# Nanobody mutations at the surface of a ParE-like toxin

A helical lysine, met by acidic side chains from the starting nanobody, stood out at this site on the target, a bacterial ParE-like toxin domain-containing protein. All structures and binding changes here were computed, not measured, and reflect how a predictive model rated each interface.

Target sequence: MHLEATQTFIRRYKKLPSDIQDRAKKALELLQSNPGHPSLGHKKMAGQRDIFDLRVSQNYRITYQKIGTTAYLRKIGTHNLLRYP

Starting nanobody: QVQLVESGGGSVQAGGSLRLSCAASGNVSSIKAMGWFRQGPGKEREGVASIDSKSGSTYYTDSVKGRFTISQDNAKNTIYLQMNSLKPEDTAMYFCAGAELVVGNLLNPELYDYWGRGTQVTVSS

Predicted starting complex, target first:
Amino acid sequence: MHLEATQTFIRRYKKLPSDIQDRAKKALELLQSNPGHPSLGHKKMAGQRDIFDLRVSQNYRITYQKIGTTAYLRKIGTHNLLRYP
Amino acid sequence: QVQLVESGGGSVQAGGSLRLSCAASGNVSSIKAMGWFRQGPGKEREGVASIDSKSGSTYYTDSVKGRFTISQDNAKNTIYLQMNSLKPEDTAMYFCAGAELVVGNLLNPELYDYWGRGTQVTVSS
């Protein structure tokens, strides 16, 4: 799976604590190589077409839109981001 | 845990050539992309050339296309920048950088985790 991201996503990601950035890198690398891995905890969000959340840690998530074999990274943040994915 | 060491900088007349090298050491297996960046006097750091280490795909900023070539030697954990037809506008400190994650535009310096100290390139008219 190929990853794309906006500049806004990248800037938000780089502002996170370094341990959260490391966990995000691991989650995204696993999404690229083995998108079905259960530790990702990702699932299609109810009421959204092709929008998924990806577990980074207990508290942190990434949302992405899947189009074909590309994941378009949308947001990264705490669990509250799921209200506005 | 990754160290990057640039070499090959120097002074050259316009129209000349230089070849930069960047050797990576430490946990080099974590690096998924490498690139060259430059910062001129009073300017922001900009991407020059980058390479996806696995696919070998290369990317160049428009002002260097056709003049600069990035390449890699995976056995030596080294990338190169061959700079031909140099112009005074190419004068800058050139930095090698490494990224653990390939996402989006590989000429974006914000994606890069590891940075060398830089090597000066000066092109006189």

Numbering runs sequentially along each chain, without an antibody scheme. The lysine was target Lys25, which formed salt bridges with Glu100 and Asp113 in the nanobody's CDR3 loop. Each nanobody mutant was built on and compared with the current lead, initially the starting design. Mutations came in groups, so their separate effects remained uncertain.

## Glu100Lys/Leu101Arg/Gly104Arg

In CDR3, Glu100 paired with target Lys25, Leu101 rested on target Leu28, and Gly104 made a backbone hydrogen bond with target Leu3. The mutant was predicted to bind worse and was dropped. It had no reliable pose, but the added positive charge may have been repelled by the target's lysines.

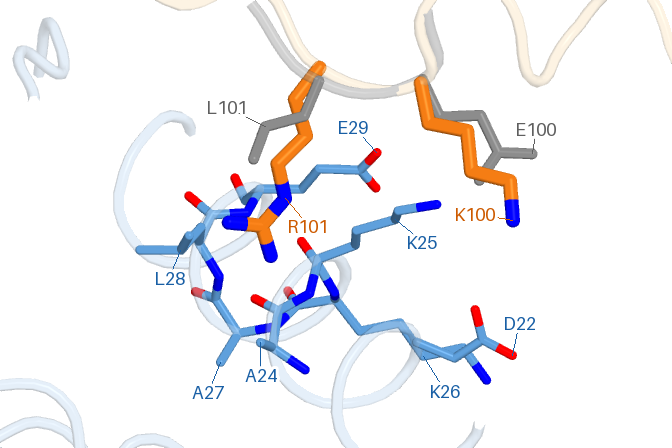
Leu101Arg and Glu100Lys are overlaid near target Lys25 and Leu28, with old side chains gray, new ones orange and target residues blue. Each close-up shows one of several predicted models, with close polar atoms joined by dashes; the description keeps to bonds found in a majority of the models.

## Leu101Phe/Val103Leu/Leu111Phe

These mutations enlarged Leu101, Val103 and Leu111, which lay against target Leu28, Leu3 and Glu4, and Ile10, respectively. A predicted loss followed, leaving the current lead unchanged. The new contacts were uncertain; the patch perhaps lacked room for so much hydrophobic bulk.

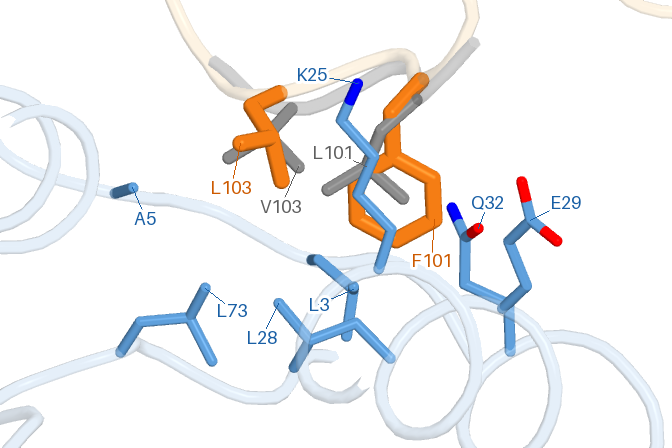
Leu101Phe and Val103Leu are shown with target Leu3, Leu28 and Leu73.

## Val102Pro/Gly104Ser/Glu110Tyr

The backbones of Val102 and Gly104 hydrogen-bonded to target Gln32 and Leu3, respectively, and Glu110 bonded to target Gln7. This mutant was expected to be a stronger binder and became the current lead.

Pro102 settled against target Leu28 and Glu29, Ser104 kept the backbone bond while adding a side-chain bond to the Leu3 backbone, and the Tyr110 backbone bonded to target Lys14. Nanobody Lys32 also gained a salt bridge to target Glu29, and Asn105 a hydrogen bond to the target's Ala5 backbone. Proline may have stiffened the loop while the serine hydroxyl secured it along the target's strand.

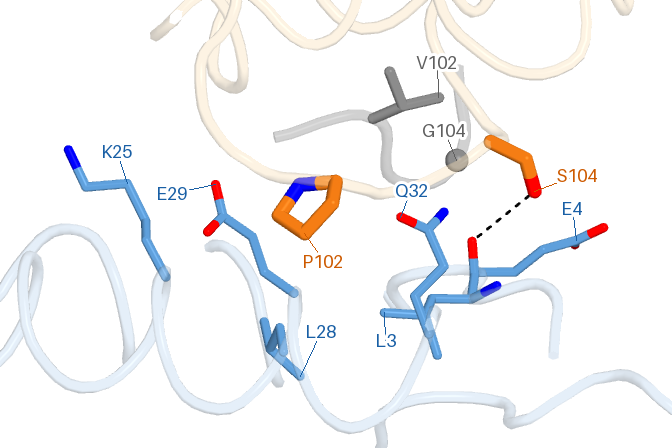
Val102Pro and Gly104Ser appear beside target Leu3, Leu28 and Glu29.

## Leu101Met/Pro102Ile/Tyr110Asn

Leu101 now touched target Tyr13, Pro102 covered target Leu28 and Glu29, and the Tyr110 backbone held target Lys14. Replacing them was predicted to weaken binding greatly, and the mutant was discarded. No dependable pose emerged, possibly because the loop lost proline's constraint.

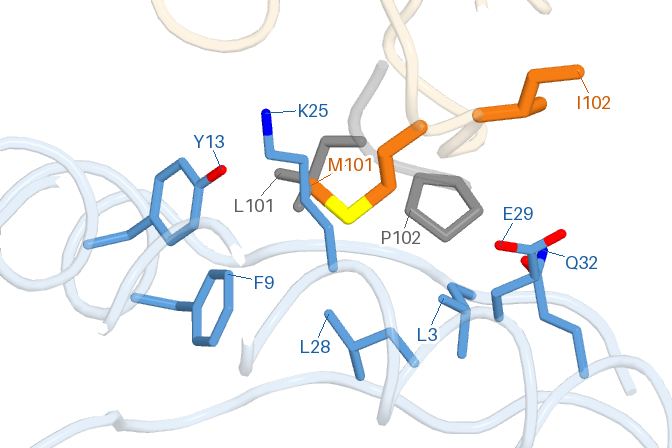
Pro102Ile and Leu101Met are drawn with target Tyr13, Leu28 and Glu29.

## Val103Trp/Asn105Leu/Tyr110Gln

Val103 contacted target Leu3 and Ala5, Asn105 lay on target Glu4 and Ala5 and bonded to the latter's backbone, and Tyr110 bonded to target Lys14. The mutant was expected to be a much weaker binder and was not kept. Its placement was unclear, but tryptophan may have crowded the strand, and a leucine side chain cannot hydrogen-bond.

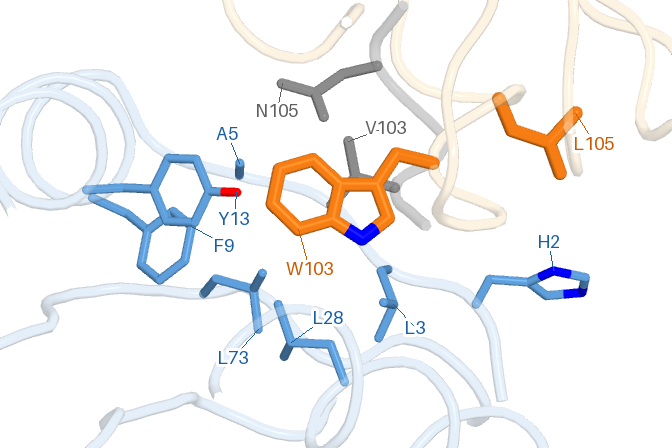
Val103Trp and Asn105Leu are shown near target Leu3, Ala5 and Leu73.

## Lys32Phe/Ala99Leu/Pro109Leu

Lys32 in CDR1 formed a salt bridge with target Glu29, whereas Ala99 and Pro109 in CDR3 had no consistent target contact. A large predicted gain made this mutant the current lead.

Phe32 only grazed target Gln32, and neither leucine steadily met the target. Pro102 gained contact with target Lys25, and Ser104 with target His2 and Leu3, while Tyr110 lost its bond to target Lys14. The mutated residues' own contacts did not explain the gain, which may have come from a better-supported loop shape.

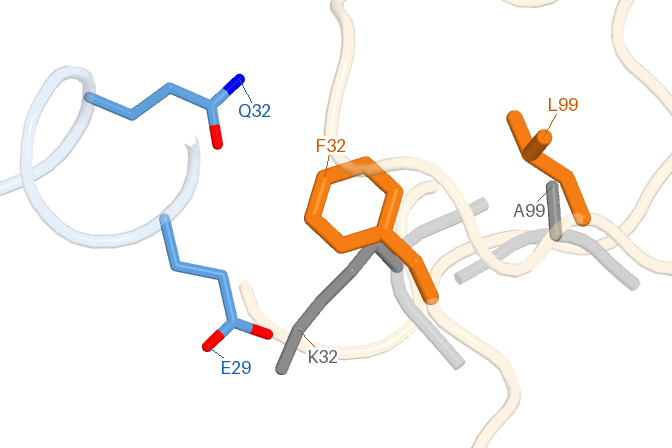
Lys32Phe and Ala99Leu appear with target Glu29 and Gln32.

## Pro102Val/Ser104Gly

Pro102, against target Lys25, Leu28 and Glu29, and Ser104, on target His2 and Leu3, reverted to their starting identities. This was expected to reduce affinity sharply, so both stayed. Although the pose was unresolved, the result suggested that proline's rigidity, serine's hydroxyl or both mattered.

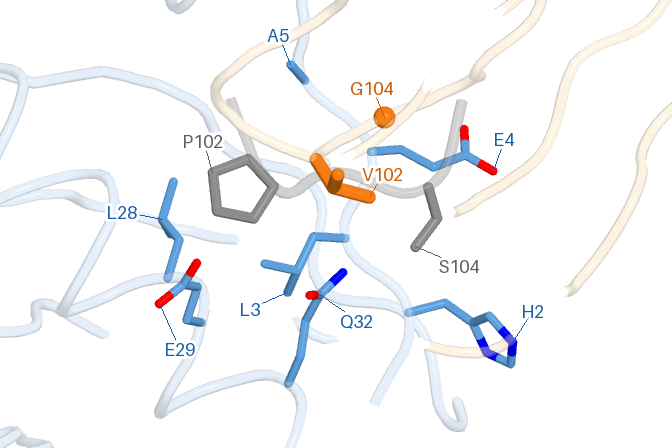
Ser104Gly and Pro102Val are overlaid beside target His2, Leu3 and Leu28.

## Pro102Ile/Tyr110Arg/Asp113Phe

Pro102 sat on the target helix bearing Leu28, Tyr110 brushed target Gln7, Ile10 and Lys14, and Asp113 paired with that lysine. Predicted to bind far worse, the mutant was set aside. It could not be placed reliably; losing proline or bringing arginine near a lysine could have contributed.

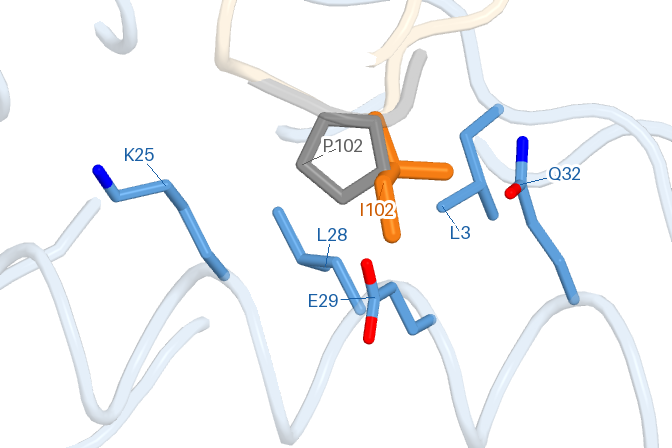
Pro102Ile is overlaid near target Lys25, Leu28 and Glu29.

## Glu100Leu/Leu101Phe/Asn108Asp

Glu100 formed a salt bridge with target Lys25, Leu101 nestled against target Tyr13 and Leu28, and Asn108 skimmed target Ile10. The predicted loss was large, and the current lead stood. With no trustworthy pose, lost charge pairing and crowding by phenylalanine were only possible explanations.

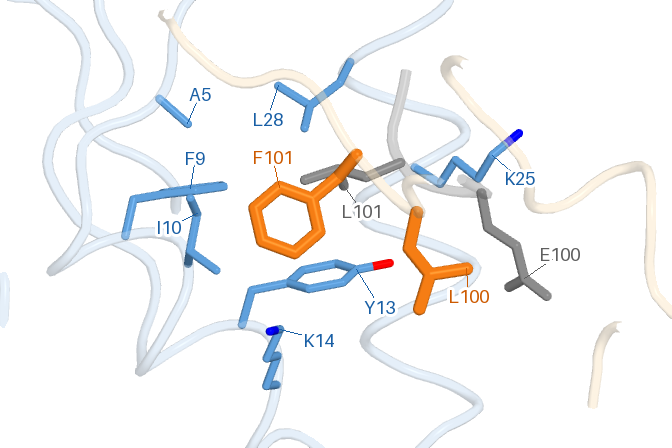
Leu101Phe and Glu100Leu are drawn with target Tyr13, Lys25 and Leu28.

## Glu100Arg/Ser104Gly/Asn105Asp

Glu100 paired with target Lys25, while the Ser104 and Asn105 side chains bonded to the target backbone at Leu3 and Ala5. The mutations were predicted to weaken binding substantially and were dropped.

Arg100 reached target Gln21 and Lys25 and formed a salt bridge with target Asp22. Gly104 kept only its backbone bond, and Asp105 scarcely met target Glu4. The new salt bridge apparently could not offset a looser hold on the strand.

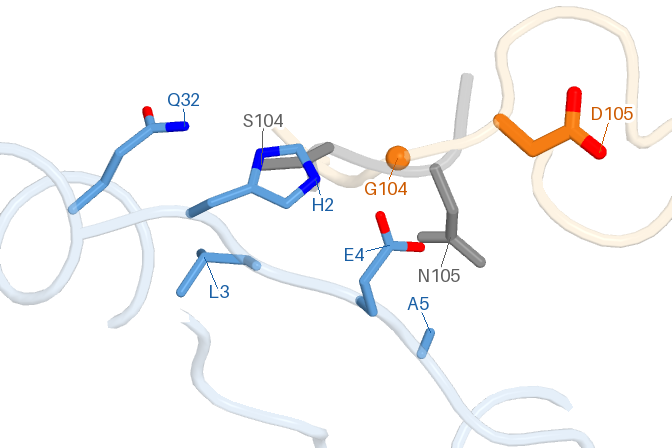
Ser104Gly and Asn105Asp appear beside target Leu3, Glu4 and Ala5.

## Glu100Asp/Pro102Val/Tyr110Glu

Glu100 and Pro102 engaged the target helix bearing Lys25, and Tyr110 lightly touched target Gln7, Ile10 and Lys14. This mutant was expected to be a far weaker binder and went no further.

Asp100 preserved the salt bridge and Glu110 remained peripheral. Val102, however, lay on target Glu29 and Gln32, away from Lys25 and Leu28, and Ser104 lost its packing against target Leu3. Poorer seating of the loop seemed a likely cause.

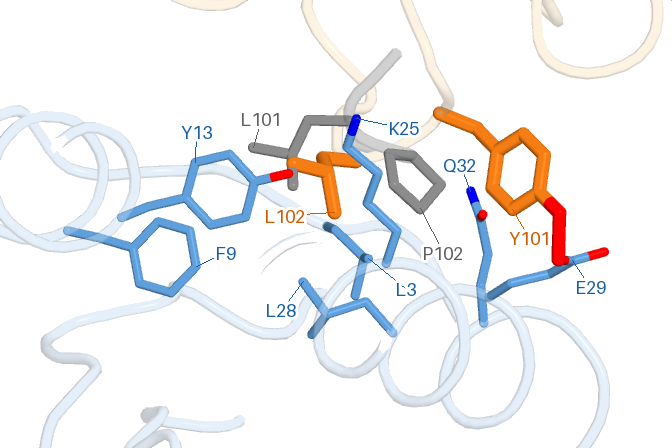
Pro102Val and Glu100Asp are shown with target Lys25, Leu28 and Gln32.## Lys54Arg/Leu101Tyr/Pro102Leu

This mutant was tried just before Glu100Asp/Pro102Val/Tyr110Glu, on the same current lead. Lys54 in CDR2 grazed target Glu29, Leu101 touched target Tyr13 and Leu28, and Pro102 covered target Lys25, Leu28 and Glu29. The mutant was predicted to bind much worse and was discarded. Its pose was uncertain; a bulky ring followed by a more flexible residue may have unseated the loop.

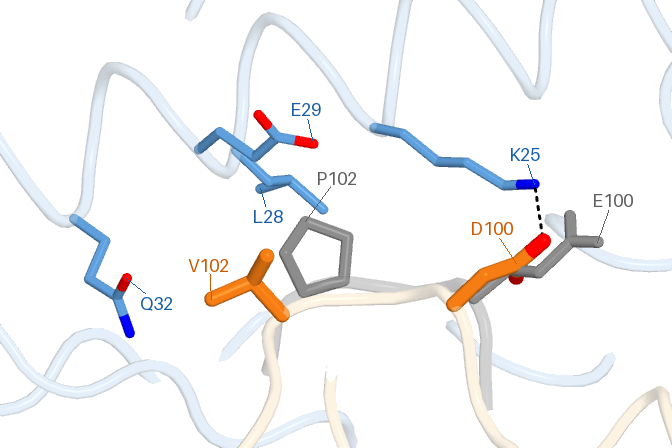
This view shows Pro102Val and Glu100Asp with target Lys25, Leu28 and Gln32, whereas the preceding view, correctly labelled, shows Pro102Leu and Leu101Tyr with target Tyr13 and Leu28.

## Glu100Gly/Val103Ile/Asn108Arg

Glu100 paired with target Lys25, Val103 rested on target Leu3, and Asn108 brushed target Ile10. A large predicted loss left the current lead in place. Gly100 made only faint contact, Ile103 moved to target Glu4, and Arg108 found no steady partner. Ser104 also lost its side-chain bond to target Leu3, suggesting a poorer fit along the strand.

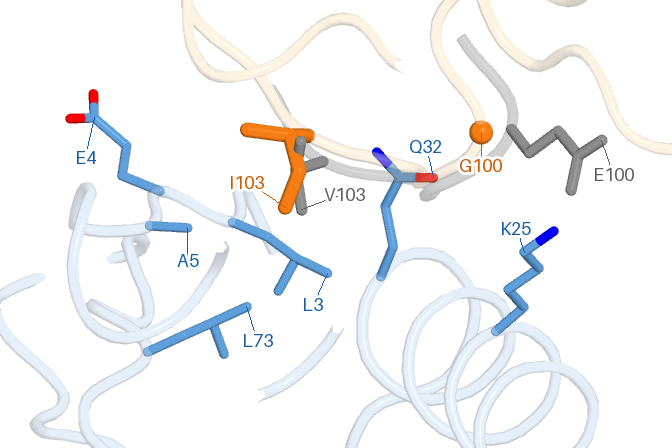
Val103Ile and Glu100Gly appear with target Leu3, Glu4 and Lys25.

## Asn108Asp/Leu111Tyr

Asn108 skimmed target Ile10, and Leu111 pressed against it. The pair of mutations was expected to reduce affinity greatly and was not retained. No clear pose emerged, but added charge and a larger polar ring may have suited this hydrophobic spot poorly.

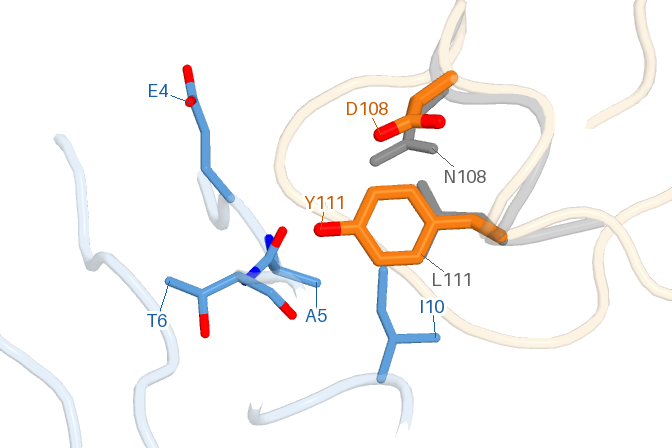
Leu111Tyr and Asn108Asp are overlaid near target Ala5 and Ile10.

## Leu101Glu/Val103Ala/Ser104Thr

Leu101 lay against target Tyr13 and Leu28, while Val103 and Ser104 held target Leu3. The mutant was predicted to bind far worse and was dropped. Its contacts were unresolved, though placing a carboxylate in a hydrophobic patch and trimming valine were plausible costs.

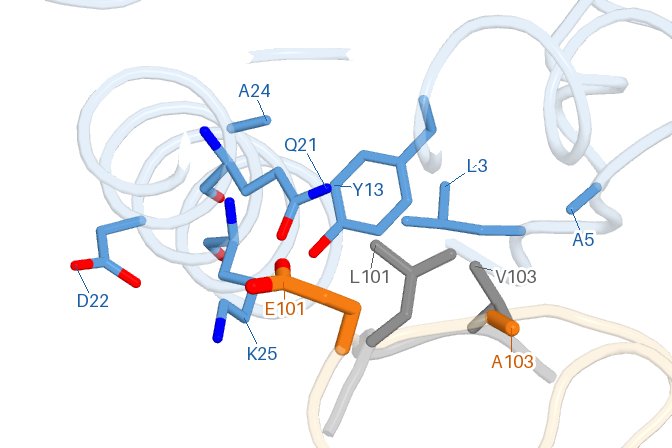
Leu101Glu and Val103Ala are overlaid beside target Leu3, Tyr13 and Lys25.

## Glu100Asp/Ser104Tyr

Glu100 paired with target Lys25, and Ser104 bonded to target Leu3 through both backbone and hydroxyl. The mutations were predicted to weaken binding markedly, so the current lead remained.

Asp100 kept the salt bridge, and Tyr104 made backbone bonds with target Leu3 and Ala5. However, serine's hydroxyl bond vanished, Pro102 left target Lys25, and Asn105 left target Glu4. Those losses may have outweighed the new contacts.

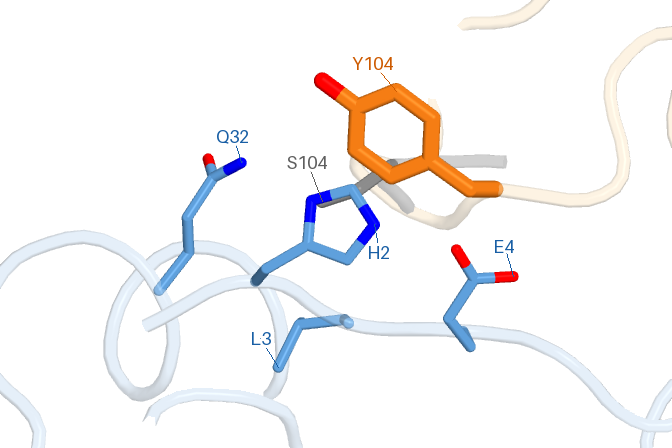
Ser104Tyr is drawn with target His2, Leu3 and Glu4.

## Asn105Trp/Tyr110Leu

Asn105 touched target Glu4 and bonded to the target's Ala5 backbone, while Tyr110 grazed the target helix bearing Ile10. Expected to be a much weaker binder, this mutant was set aside. It lacked a reliable pose; tryptophan perhaps fitted poorly where a small amide had sat.

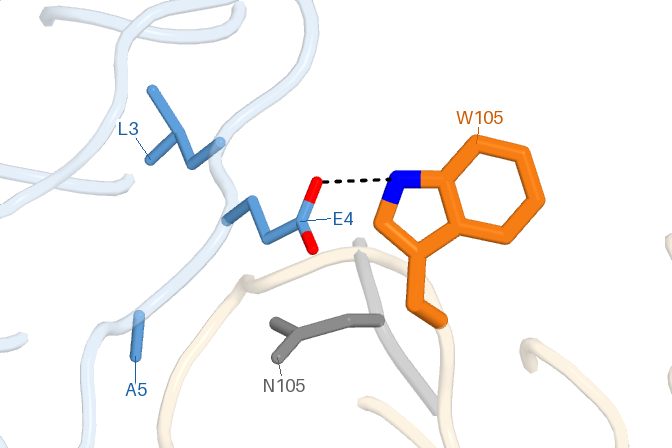
Asn105Trp appears beside target Leu3, Glu4 and Ala5.

## Ile31Leu/Asp113Tyr

Ile31 in CDR1 had no lasting target contact, and Asp113 formed a salt bridge with target Lys14. The mutations were expected to enhance affinity and were carried into the current lead.

The pose shifted, with Tyr113 lying against target Ile10 and Lys14 and Leu31 just reaching target Lys25. The nanobody's Ser30 backbone bonded to Lys25, while Glu100 left that lysine to hydrogen-bond with target Tyr13. Pro102 lost contact with target Lys25, and Ser104 with target His2. Aromatic packing on isoleucine and lysine's aliphatic stem may have favored the new arrangement.

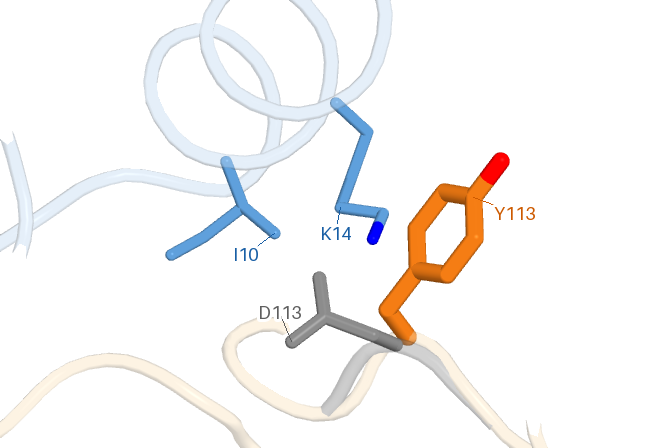
Asp113Tyr is shown in an overlay with target Ile10 and Lys14.

## Pro102Val/Ser104Gly/Tyr110Glu

Pro102 contacted target Leu28, Glu29 and Gln32, Ser104 made a backbone bond with target Leu3, and Tyr110 lay on target Gln7. Restoring their starting identities brought a large predicted loss, and the current lead was kept. The pose was uncertain, but this set of residues apparently still mattered after the shift.

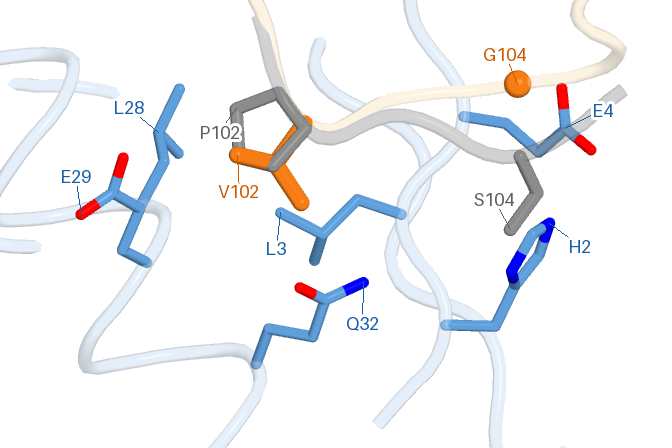
Pro102Val and Ser104Gly are drawn with target Leu3, Leu28 and Glu29.

## Ile31Leu/Lys32Phe/Ala99Leu/Val102Pro/Gly104Ser/Pro109Leu/Glu110Tyr/Asp113Tyr

The best design overall combined these mutations. It had a confidently modelled interface and was predicted to bind far better than the starting nanobody.

Final sequence: QVQLVESGGGSVQAGGSLRLSCAASGNVSSLFAMGWFRQGPGKEREGVASIDSKSGSTYYTDSVKGRFTISQDNAKNTIYLQMNSLKPEDTAMYFCAGLELPVSNLLNLYLYYYWGRGTQVTVSS

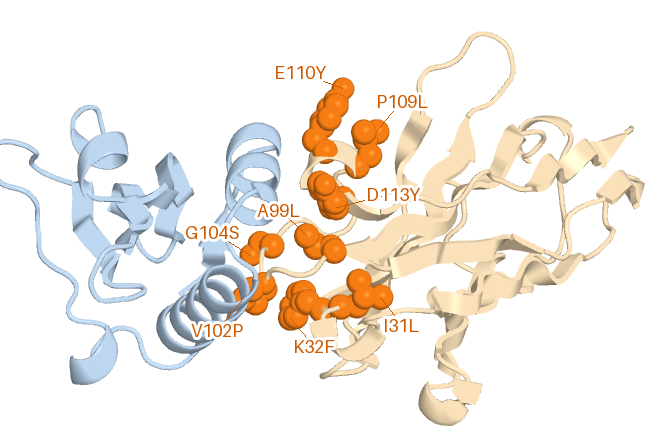
The whole complex is shown with the target pale blue, the nanobody pale orange and side chains differing from the start as orange spheres.

The predictions favored a compact CDR3 core, with Leu101 among target Phe9, Ile10, Tyr13, Lys25 and Leu28, rigid Pro102 on target Leu28 and Glu29, and Val103 on target Leu3. Small polar residues suited the strand, where Ser104 paired backbones with target Leu3 and Asn105 hydrogen-bonded to target Glu4.

Around this core, they favored acidic Glu100 at target Tyr13 and Lys14, aromatic Tyr110 on target Gln7, aliphatic Leu111 on target Ala5, and Tyr113 on target Ile10 and Lys14, with Tyr114 hydrogen-bonding to that lysine. Hydrophobic residues at nanobody positions 32, 99 and 109 helped as a group despite little direct contact.

The predictions disfavored combinations that put charge or aromatic bulk at position 101, removed Pro102, resized Val103, or replaced Glu100, Ser104 or Asn105. Salt bridges alone were a poor guide, and preserving the loop's fit across helix and strand appeared to matter more.